# A helical minibinder on a bacterial nucleotidyltransferase

The target was a bacterial nucleotidyltransferase, or possibly one domain of it. Its binding site was mostly helical, with an exposed strand at one end, and mixed hydrophobic side chains with charged ones. All structures and binding effects here were computed, not measured.

Target sequence: MESQERNLLIGSLAECLKEDNNLLFAYLYGSFKDYDKSVGFRDIDIALYIRGIGDVLDYALGISAALSSKYNLPVDCIPLDTTTPLFLRYGVFKDGIVLFCKDEKLMTDLMESTVNDALDFGPLREEAMKELV

Starting binder, 89 residues: MEEEEDFSVSSLSFQLALDFVMDLAGLLISSSSSSSISDEEISEIVEKKKEEKEEELEELSDEDQEFALRLAERIADLIKRYNRENRRR

Structure prediction before any mutation:
């Protein structure tokens, strides 16, 4: 996929998702971000902050199916909130591309929480190393 | 197409601000995880990163520049607090 075609696709995804009033911000992450130089197969990975929905996993799966059908590409959407595993949350913020943001404070609060949690991960790793010795 | 490019330009400025903050956060987490570093060392890392990215930061909108700098200070303060709580004296 050419760089221009990829950028148009990213813009189209952002516009489509932004129209959903239950989505407050969204990130593009994962291999699609990293494979712009290759012609290999790519999954499109999207992280969504979902509000006003009881079952956020089911909602994300529905969006995945709709986008995959619309673009004829594998699109994988997951919830992005405090229940998202730390390594995934941190990776999304560290290396991802924001598609849109409707609530900057909410997003930055989650980012700070993620950085704070990442600091705790370091001490746990050091404890595990002691046990090996 | 212009509307998409306007959105992209606005998103690009905001994305650059977020990238700056998360690059800084990564450096501070890495520096703090291997050994205790002082509040002064943390502040020096922040200032060095701001100087490194000065031209890019100045090209951001005033709002995005203020956002980036404010959030960077919040991250630095969070890490300083973490280090103080985990030091042995």
């Amino acid at each position: 996929m050419e760089s221009q075609e990829r950028n148009l696709l990213i813009g189209s995804l952002a516009e489509c998702l932004k129209e959903d009033n239950n989505l407050l911000f969204a990130y593009l992450y994962g291999s699609f971000k990293d494979y712009d130089k290759s012609v290999g197969f790519r999954d499109i990975d999207i992280a969504l902050y979902i509000r006003g929905i009881g079952d956020v996993l089911d909602y994300a799966l529905g969006i995945s199916a709709a986008l995959s059908s619309k673009y004829n590409l594998p699109v994988d959407c997951i919830p992005l909130d405090t229940t998202t595993p730390l390594f995934l949350r941190y990776g999304v913020f560290k290396d991802g591309i924001v598609l849109f943001c409707k609530d900057e404070k909410l997003m930055t609060d989650l980012m700070e929480s993620t950085v704070n949690d990442a600091l705790d991960f370091g001490p746990l790793r050091e404890e595990a190393m002691k046990e090996l010795v | 197409m212009e509307e998409e490019e306007d959105f992209s330009v606005s998103s690009l400025s905001f994305q650059l601000a977020l990238d700056f903050v998360m690059d800084l956060a990564g450096l501070l987490i890495s520096s703090s995880s291997s050994s205790s570093i002082s509040d002064e060392e943390i502040s020096e890392i922040v200032e060095k990163k701001k100087e490194e990215k000065e031209e890019e930061l100045e090209e951001l909108s005033d709002e995005d520049q203020e956002f980036a700098l404010r959030l960077a200070e919040r991250i630095a303060d969070l890490i300083k607090r973490y280090n103080r709580e985990n030091r042995r004296r």

The binder's first helix lay along target Val98, Met107, Met111 and Tyr90, and its third helix followed target Thr108, Glu112, Val115 and Leu119. Each mutant was compared with the parent, meaning the best design up to that point. All edits were made in the binder.

## Around target Tyr90 and Leu119

The first mutant combined I29G and S33R. Binder Ile29 had packed against target Tyr90, Val115 and Leu119, while Ser33 grazed target Glu126. In silico, affinity fell sharply, and the parent stayed. The complex could not be modelled with confidence. Glycine removes a hydrophobic side chain and loosens a helix, a plausible cause, although the arginine may have contributed.

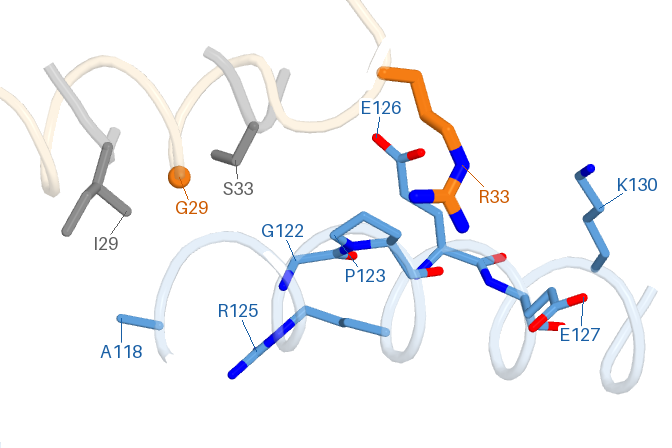
I29G and S33R laid onto the parent's pose near target Ala118, Arg125 and Glu126, with old side chains gray, new ones orange and target residues blue. Here and below, any dashes link polar atoms that lie close in one sampled model; the text counts only contacts that most of the models share.

Next came I75V with Y82L. Binder Ile75 had rested on target Glu112 and Val115, and Tyr82 had packed on target Leu119 and Asp120 while hydrogen bonding to the Leu119 backbone. The calculation suggested much poorer binding, and both edits were dropped. Again there was no reliable pose. Valine shortens the reach and leucine lacks the hydroxyl, so either could have been responsible.

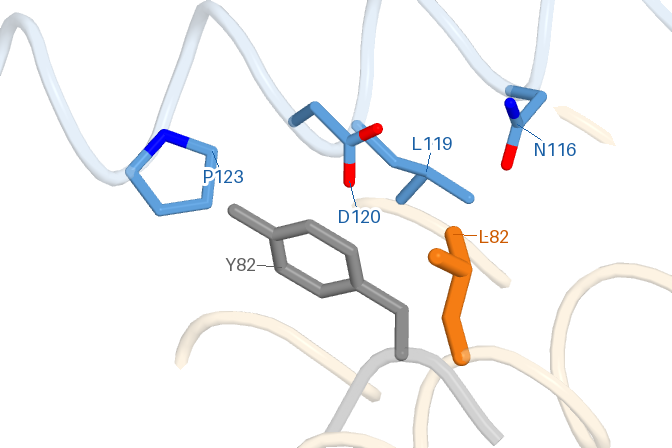
Y82L beside target Asn116, Leu119 and Asp120.

G26T was paired with E63H. Binder Gly26 had only brushed target Tyr90 and Lys94, and Glu63 had no steady partner. The predicted verdict was an improved binder, which became the parent. Thr26 hydrogen bonded to target Tyr90 and packed on Lys94, and His63 hydrogen bonded to target Glu104, although binder Tyr82 lost its packing on Asp120. Filling the space over glycine and removing an acid near an acid both made chemical sense, but neither was tested alone.

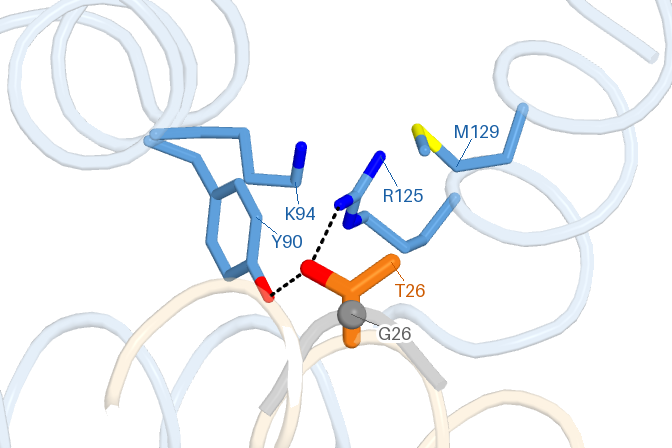
G26T with target Tyr90 and Lys94.

S33E changed a serine that had no steady target contact in this parent. With that edit, recognition was expected to continue about as before, so the parent was kept. Glu33 merely skimmed target Gly122, probably too little to matter.

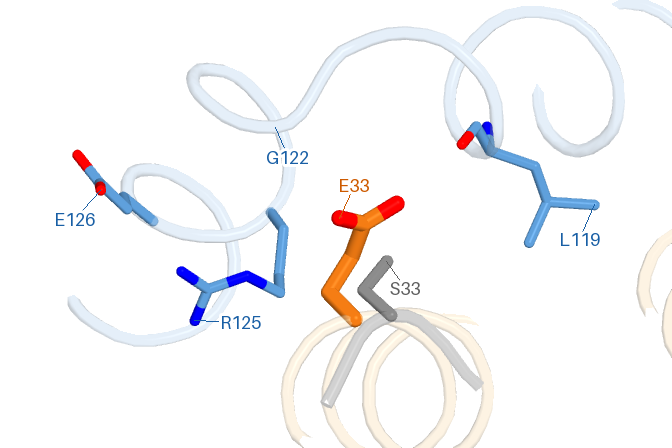
S33E near target Gly122, Arg125 and Glu126.

## Along the third helix

L71I and L78F came together. Binder Leu71 had packed on target Thr108 and Met111, and Leu78 on target Val115 and Asn116. Modelled affinity went down, and the pair was discarded. Ile71 retained only Thr108 and Phe78 only Asn116. Each had lost its hydrophobic partner, suggesting that leucine's shape fitted better at one or both positions.

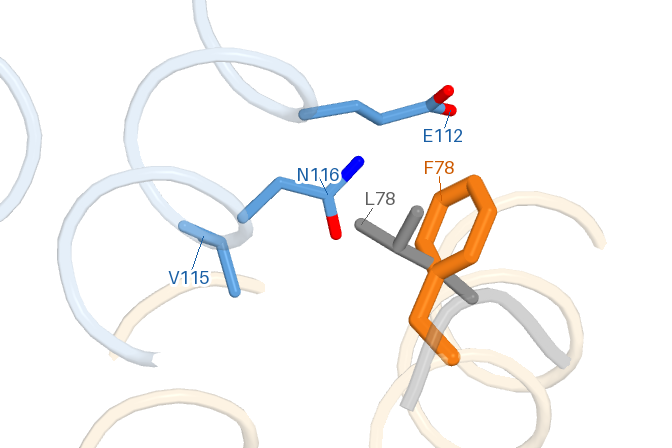
L78F facing target Glu112, Val115 and Asn116.

F67L replaced a ring that had lain on target Glu104 and Thr108. The prediction was for better binding, and this mutant became the parent, carrying Thr26 and His63 with it. Leu67 touched only Glu104. Elsewhere, binder Met22 gained packing on target Val115 and His63 on Glu104, while Leu71 lost Met111 and binder Asp64 came close to the like-charged Glu104. The smaller hydrophobe may have let the helices settle differently, though these mixed changes did not fully explain the gain.

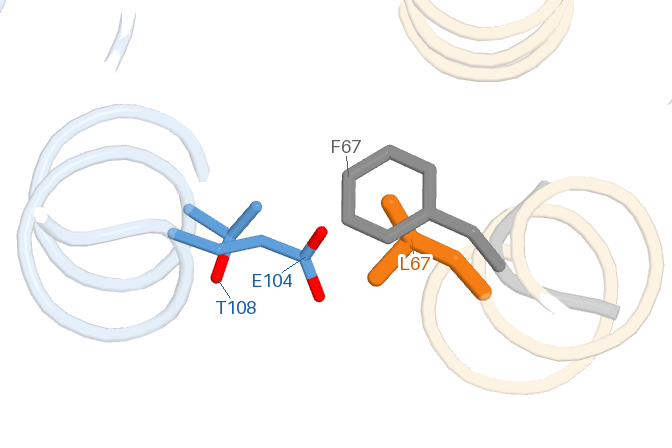
F67L beside target Glu104 and Thr108.

## The rim near target Arg125, and the Glu104 contact

S30A was combined with E44Q. Binder Ser30 had lightly touched target Met129 and Leu132, and Glu44, on the second helix, had no stable contact. The mutant was computed to be an equivalent binder and was not adopted. Ala30 packed on target Ala128, Met129 and Leu132, while Gln44 still had no partner. Binder Tyr82 gained packing and a hydrogen bond with target Asp120, but Ile29 lost Leu119, so gains and losses may have cancelled.

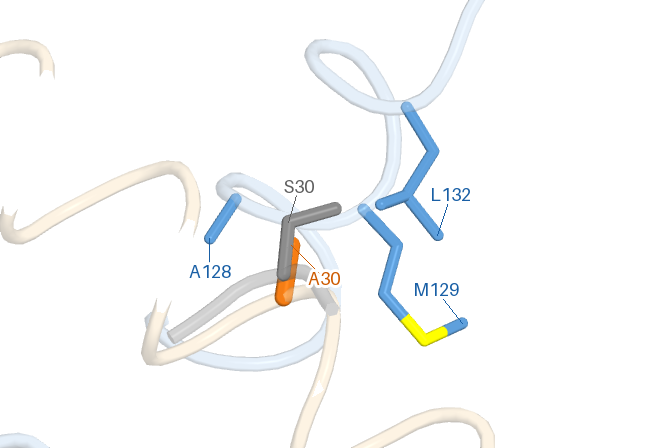
S30A against target Ala128, Met129 and Leu132.

S33E was then tried on this parent, where Ser33 packed on and hydrogen bonded to target Arg125. Recognition was predicted to hold steady, and the parent remained. Glu33 packed on target Gly122 and sat near the like-charged Glu126. The serine's hydrogen bond was apparently dispensable.

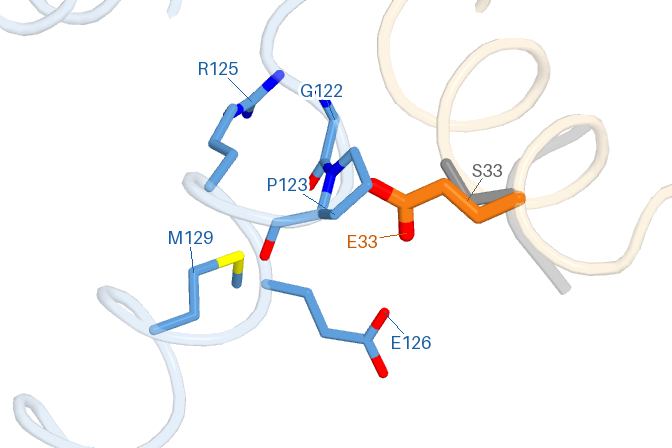
S33E among target Gly122, Arg125 and Glu126.

L67H altered the leucine resting on target Glu104. In silico, it lowered affinity greatly, and leucine was retained. Yet His67 hydrogen bonded to Glu104 and packed on both Glu104 and Thr108, so the contacts alone did not explain the fall. Since phenylalanine had also served here, the position may need a nonpolar side chain, with a polar ring costing more to strip of water than its hydrogen bond repays.

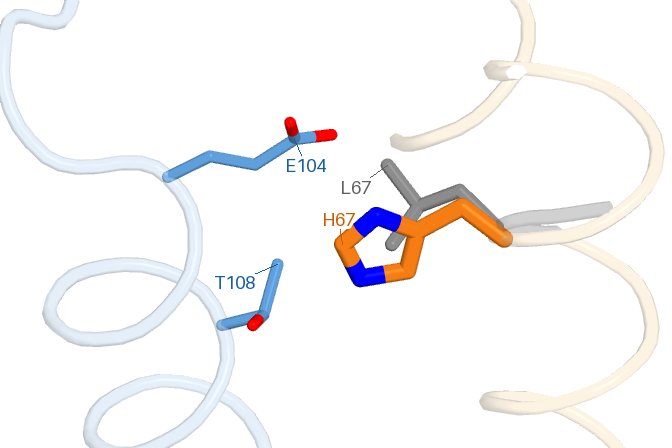
L67H with target Glu104 and Thr108.

I29L was joined to S33E. Binder Ile29 had packed on target Tyr90, Leu119 and Arg125, and Ser33 had bonded to that arginine. The modelling suggested essentially unchanged binding, leaving the parent in place. Leu29 kept all those partners and added Val115 and a backbone hydrogen bond to Arg125, while Glu33 only grazed target Gly122, Pro123 and Arg125. Either large aliphatic residue seemed adequate at position 29.

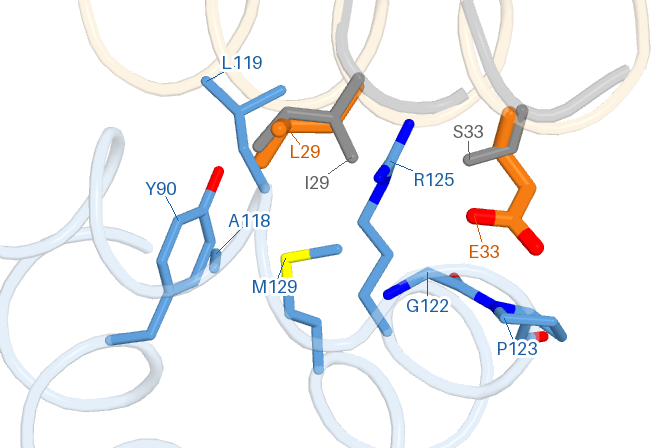
I29L and S33E near target Tyr90, Leu119 and Arg125.

S30A was next made alone, at the serine that skirted target Met129 and Leu132. The computed verdict was a comparable binder, and it was not carried forward. Ala30 again packed on target Ala128, Met129 and Leu132, and binder Tyr82 bonded to target Asp120, while Ile29 lost Leu119. The same trade therefore occurred without E44Q.

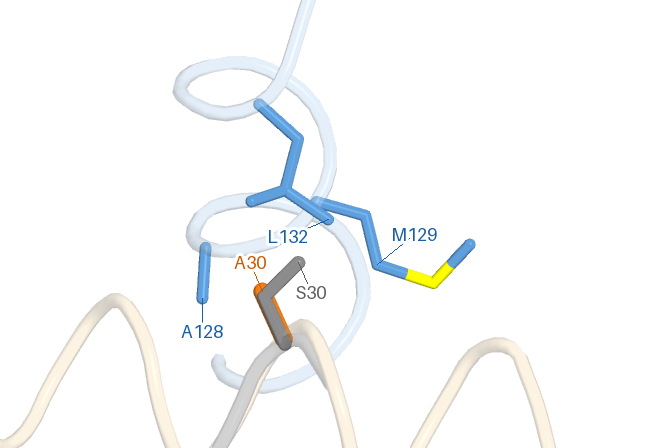
S30A beside target Ala128, Met129 and Leu132.

Another mutant combined S30A and S33E, replacing the light touch on target Met129 and Leu132 and the hydrogen bond to Arg125. With both made, recognition was expected to stay about level, and the parent stood. Ala30 found its usual patch, and Tyr82 again bonded to Asp120. Glu33 packed on target Arg125 and Met129 and formed a salt bridge with the arginine. Such peripheral pairs probably add little because water competes for both charges.

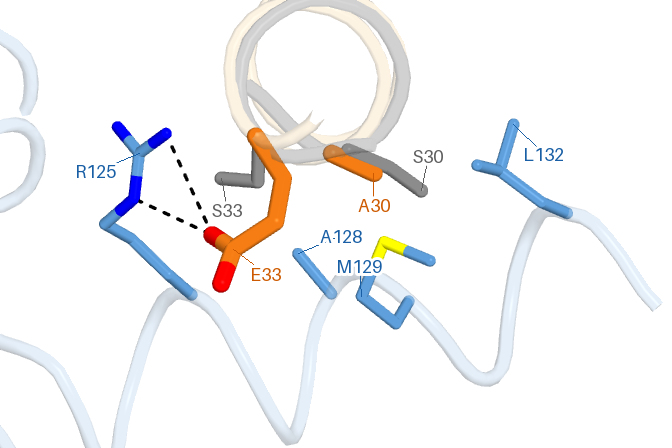
S30A and S33E with target Arg125, Ala128, Met129 and Leu132.

## The first helix, from the target strand to the rim

S11H and E44Q changed two binder residues without steady target contacts. Predicted affinity hardly moved, and neither edit was kept. His11 hydrogen bonded to the backbone of target Val98 and packed on Val98 and Leu99, while Gln44 remained unengaged. These additions at the edge of the site seemed to bring no net benefit.

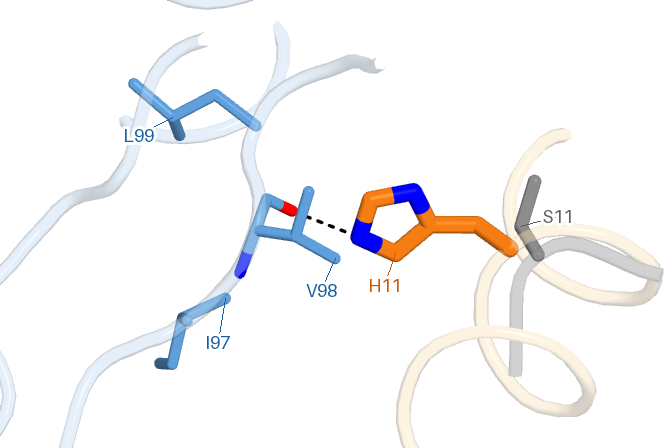
S11H along target Ile97, Val98 and Leu99.

A25L enlarged an alanine that had packed on target Val115. The calculation pointed to far poorer binding, so alanine stayed. Leu25 still touched Val115, but binder Met22 lost that contact, Asp23 lost its salt bridge to target Lys94, and Thr26 lost its hydrogen bond to target Tyr90. The leucine probably acted as a wedge, holding this stretch of helix off the surface.

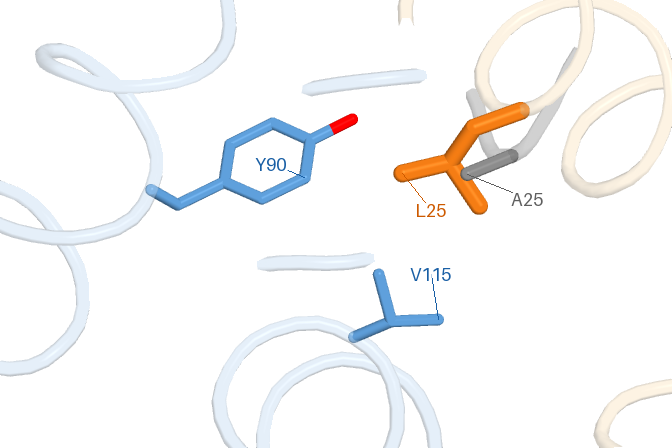
A25L near target Tyr90 and Val115.

Q15W was paired with L67Q. Binder Gln15 had hydrogen bonded to the backbone of target Gly96 and Val98 and packed on Ile97, and Leu67 had rested on target Glu104. The predicted verdict was a severely impaired binder, which was set aside. Trp15 barely reached Val98, and Gln67 barely reached Glu104. Binder Phe14 also lost target Val98 and Cys101, and Leu18 lost Met107. Tryptophan cannot reproduce the amide's paired hydrogen bonds, but a polar residue at 67 had already fared badly, so the blame could not be apportioned.

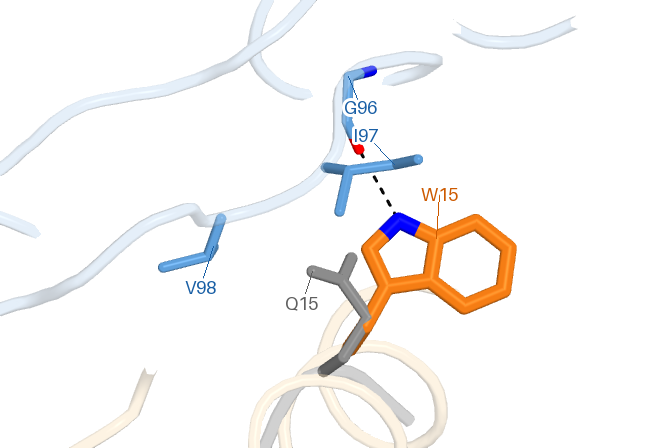
Q15W beside target Gly96, Ile97 and Val98.

S33A came with S34E. Binder Ser33 had bonded to and packed on target Arg125, and Ser34 had brushed target Met129. Recognition was predicted to remain much the same, and the parent was retained. Ala33 only grazed Arg125 and Glu34 had no steady contact, again suggesting that this end of the helix contributed little.

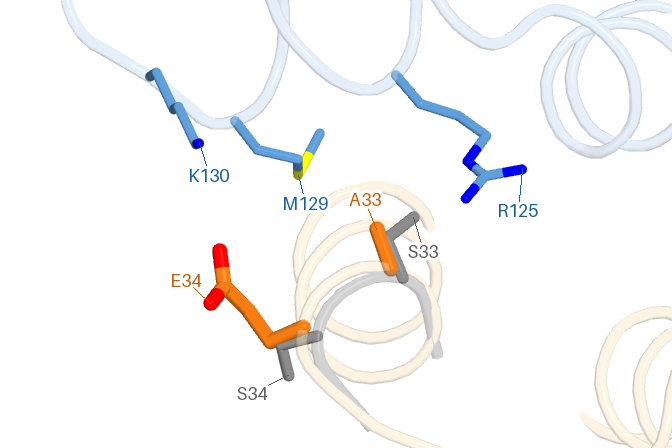
S33A and S34E near target Arg125, Met129 and Lys130.

## What the target wants

The best design carried G26T, E63H and F67L. It was predicted to bind better than the start, with a confidently modelled interface.

Final binder: MEEEEDFSVSSLSFQLALDFVMDLATLLISSSSSSSISDEEISEIVEKKKEEKEEELEELSDHDQELALRLAERIADLIKRYNRENRRR

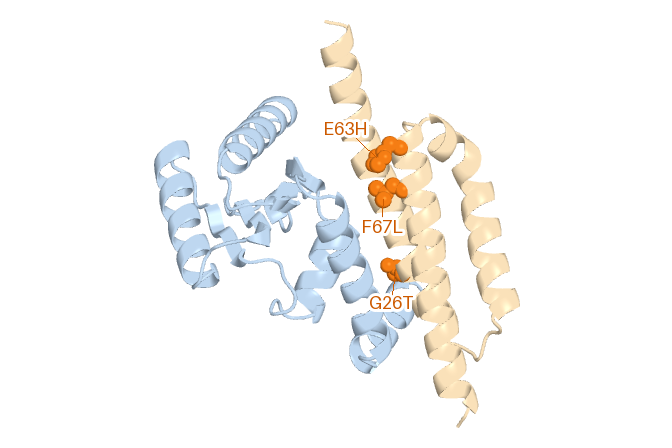
The whole final complex, with the target pale blue, the binder pale orange and the side chains that differ from the start as orange spheres.

On the first helix, the modelled interface rested on binder Phe14, Leu18 and Met22 covering target Val98, Met107 and Met111, with Gln15 bonded to the target backbone and Asp23 paired with target Lys94. Of these, only Gln15 was edited, and never alone. The predictions favored a small residue at binder position 25, against target Val115, and a large aliphatic one at 29. They favored Thr26 and His63 as a pair, offering hydrogen bonds to target Tyr90 and Glu104.

On the third helix, they favored leucine at 67 over phenylalanine, and strongly over histidine. Paired edits supported keeping Leu71, Ile75, Leu78 and Tyr82 along the target helix from Thr108 to Leu119. The changes to avoid, on these predictions, were bulk at 25, polarity at 67, and combinations that stripped the packing at 29 or the hydrogen bonds at 15 and 82. Binder positions 11, 30, 34 and 44 tolerated the edits tried, as did 33 with alanine or glutamate, but extra contacts on the rim brought no predicted gain.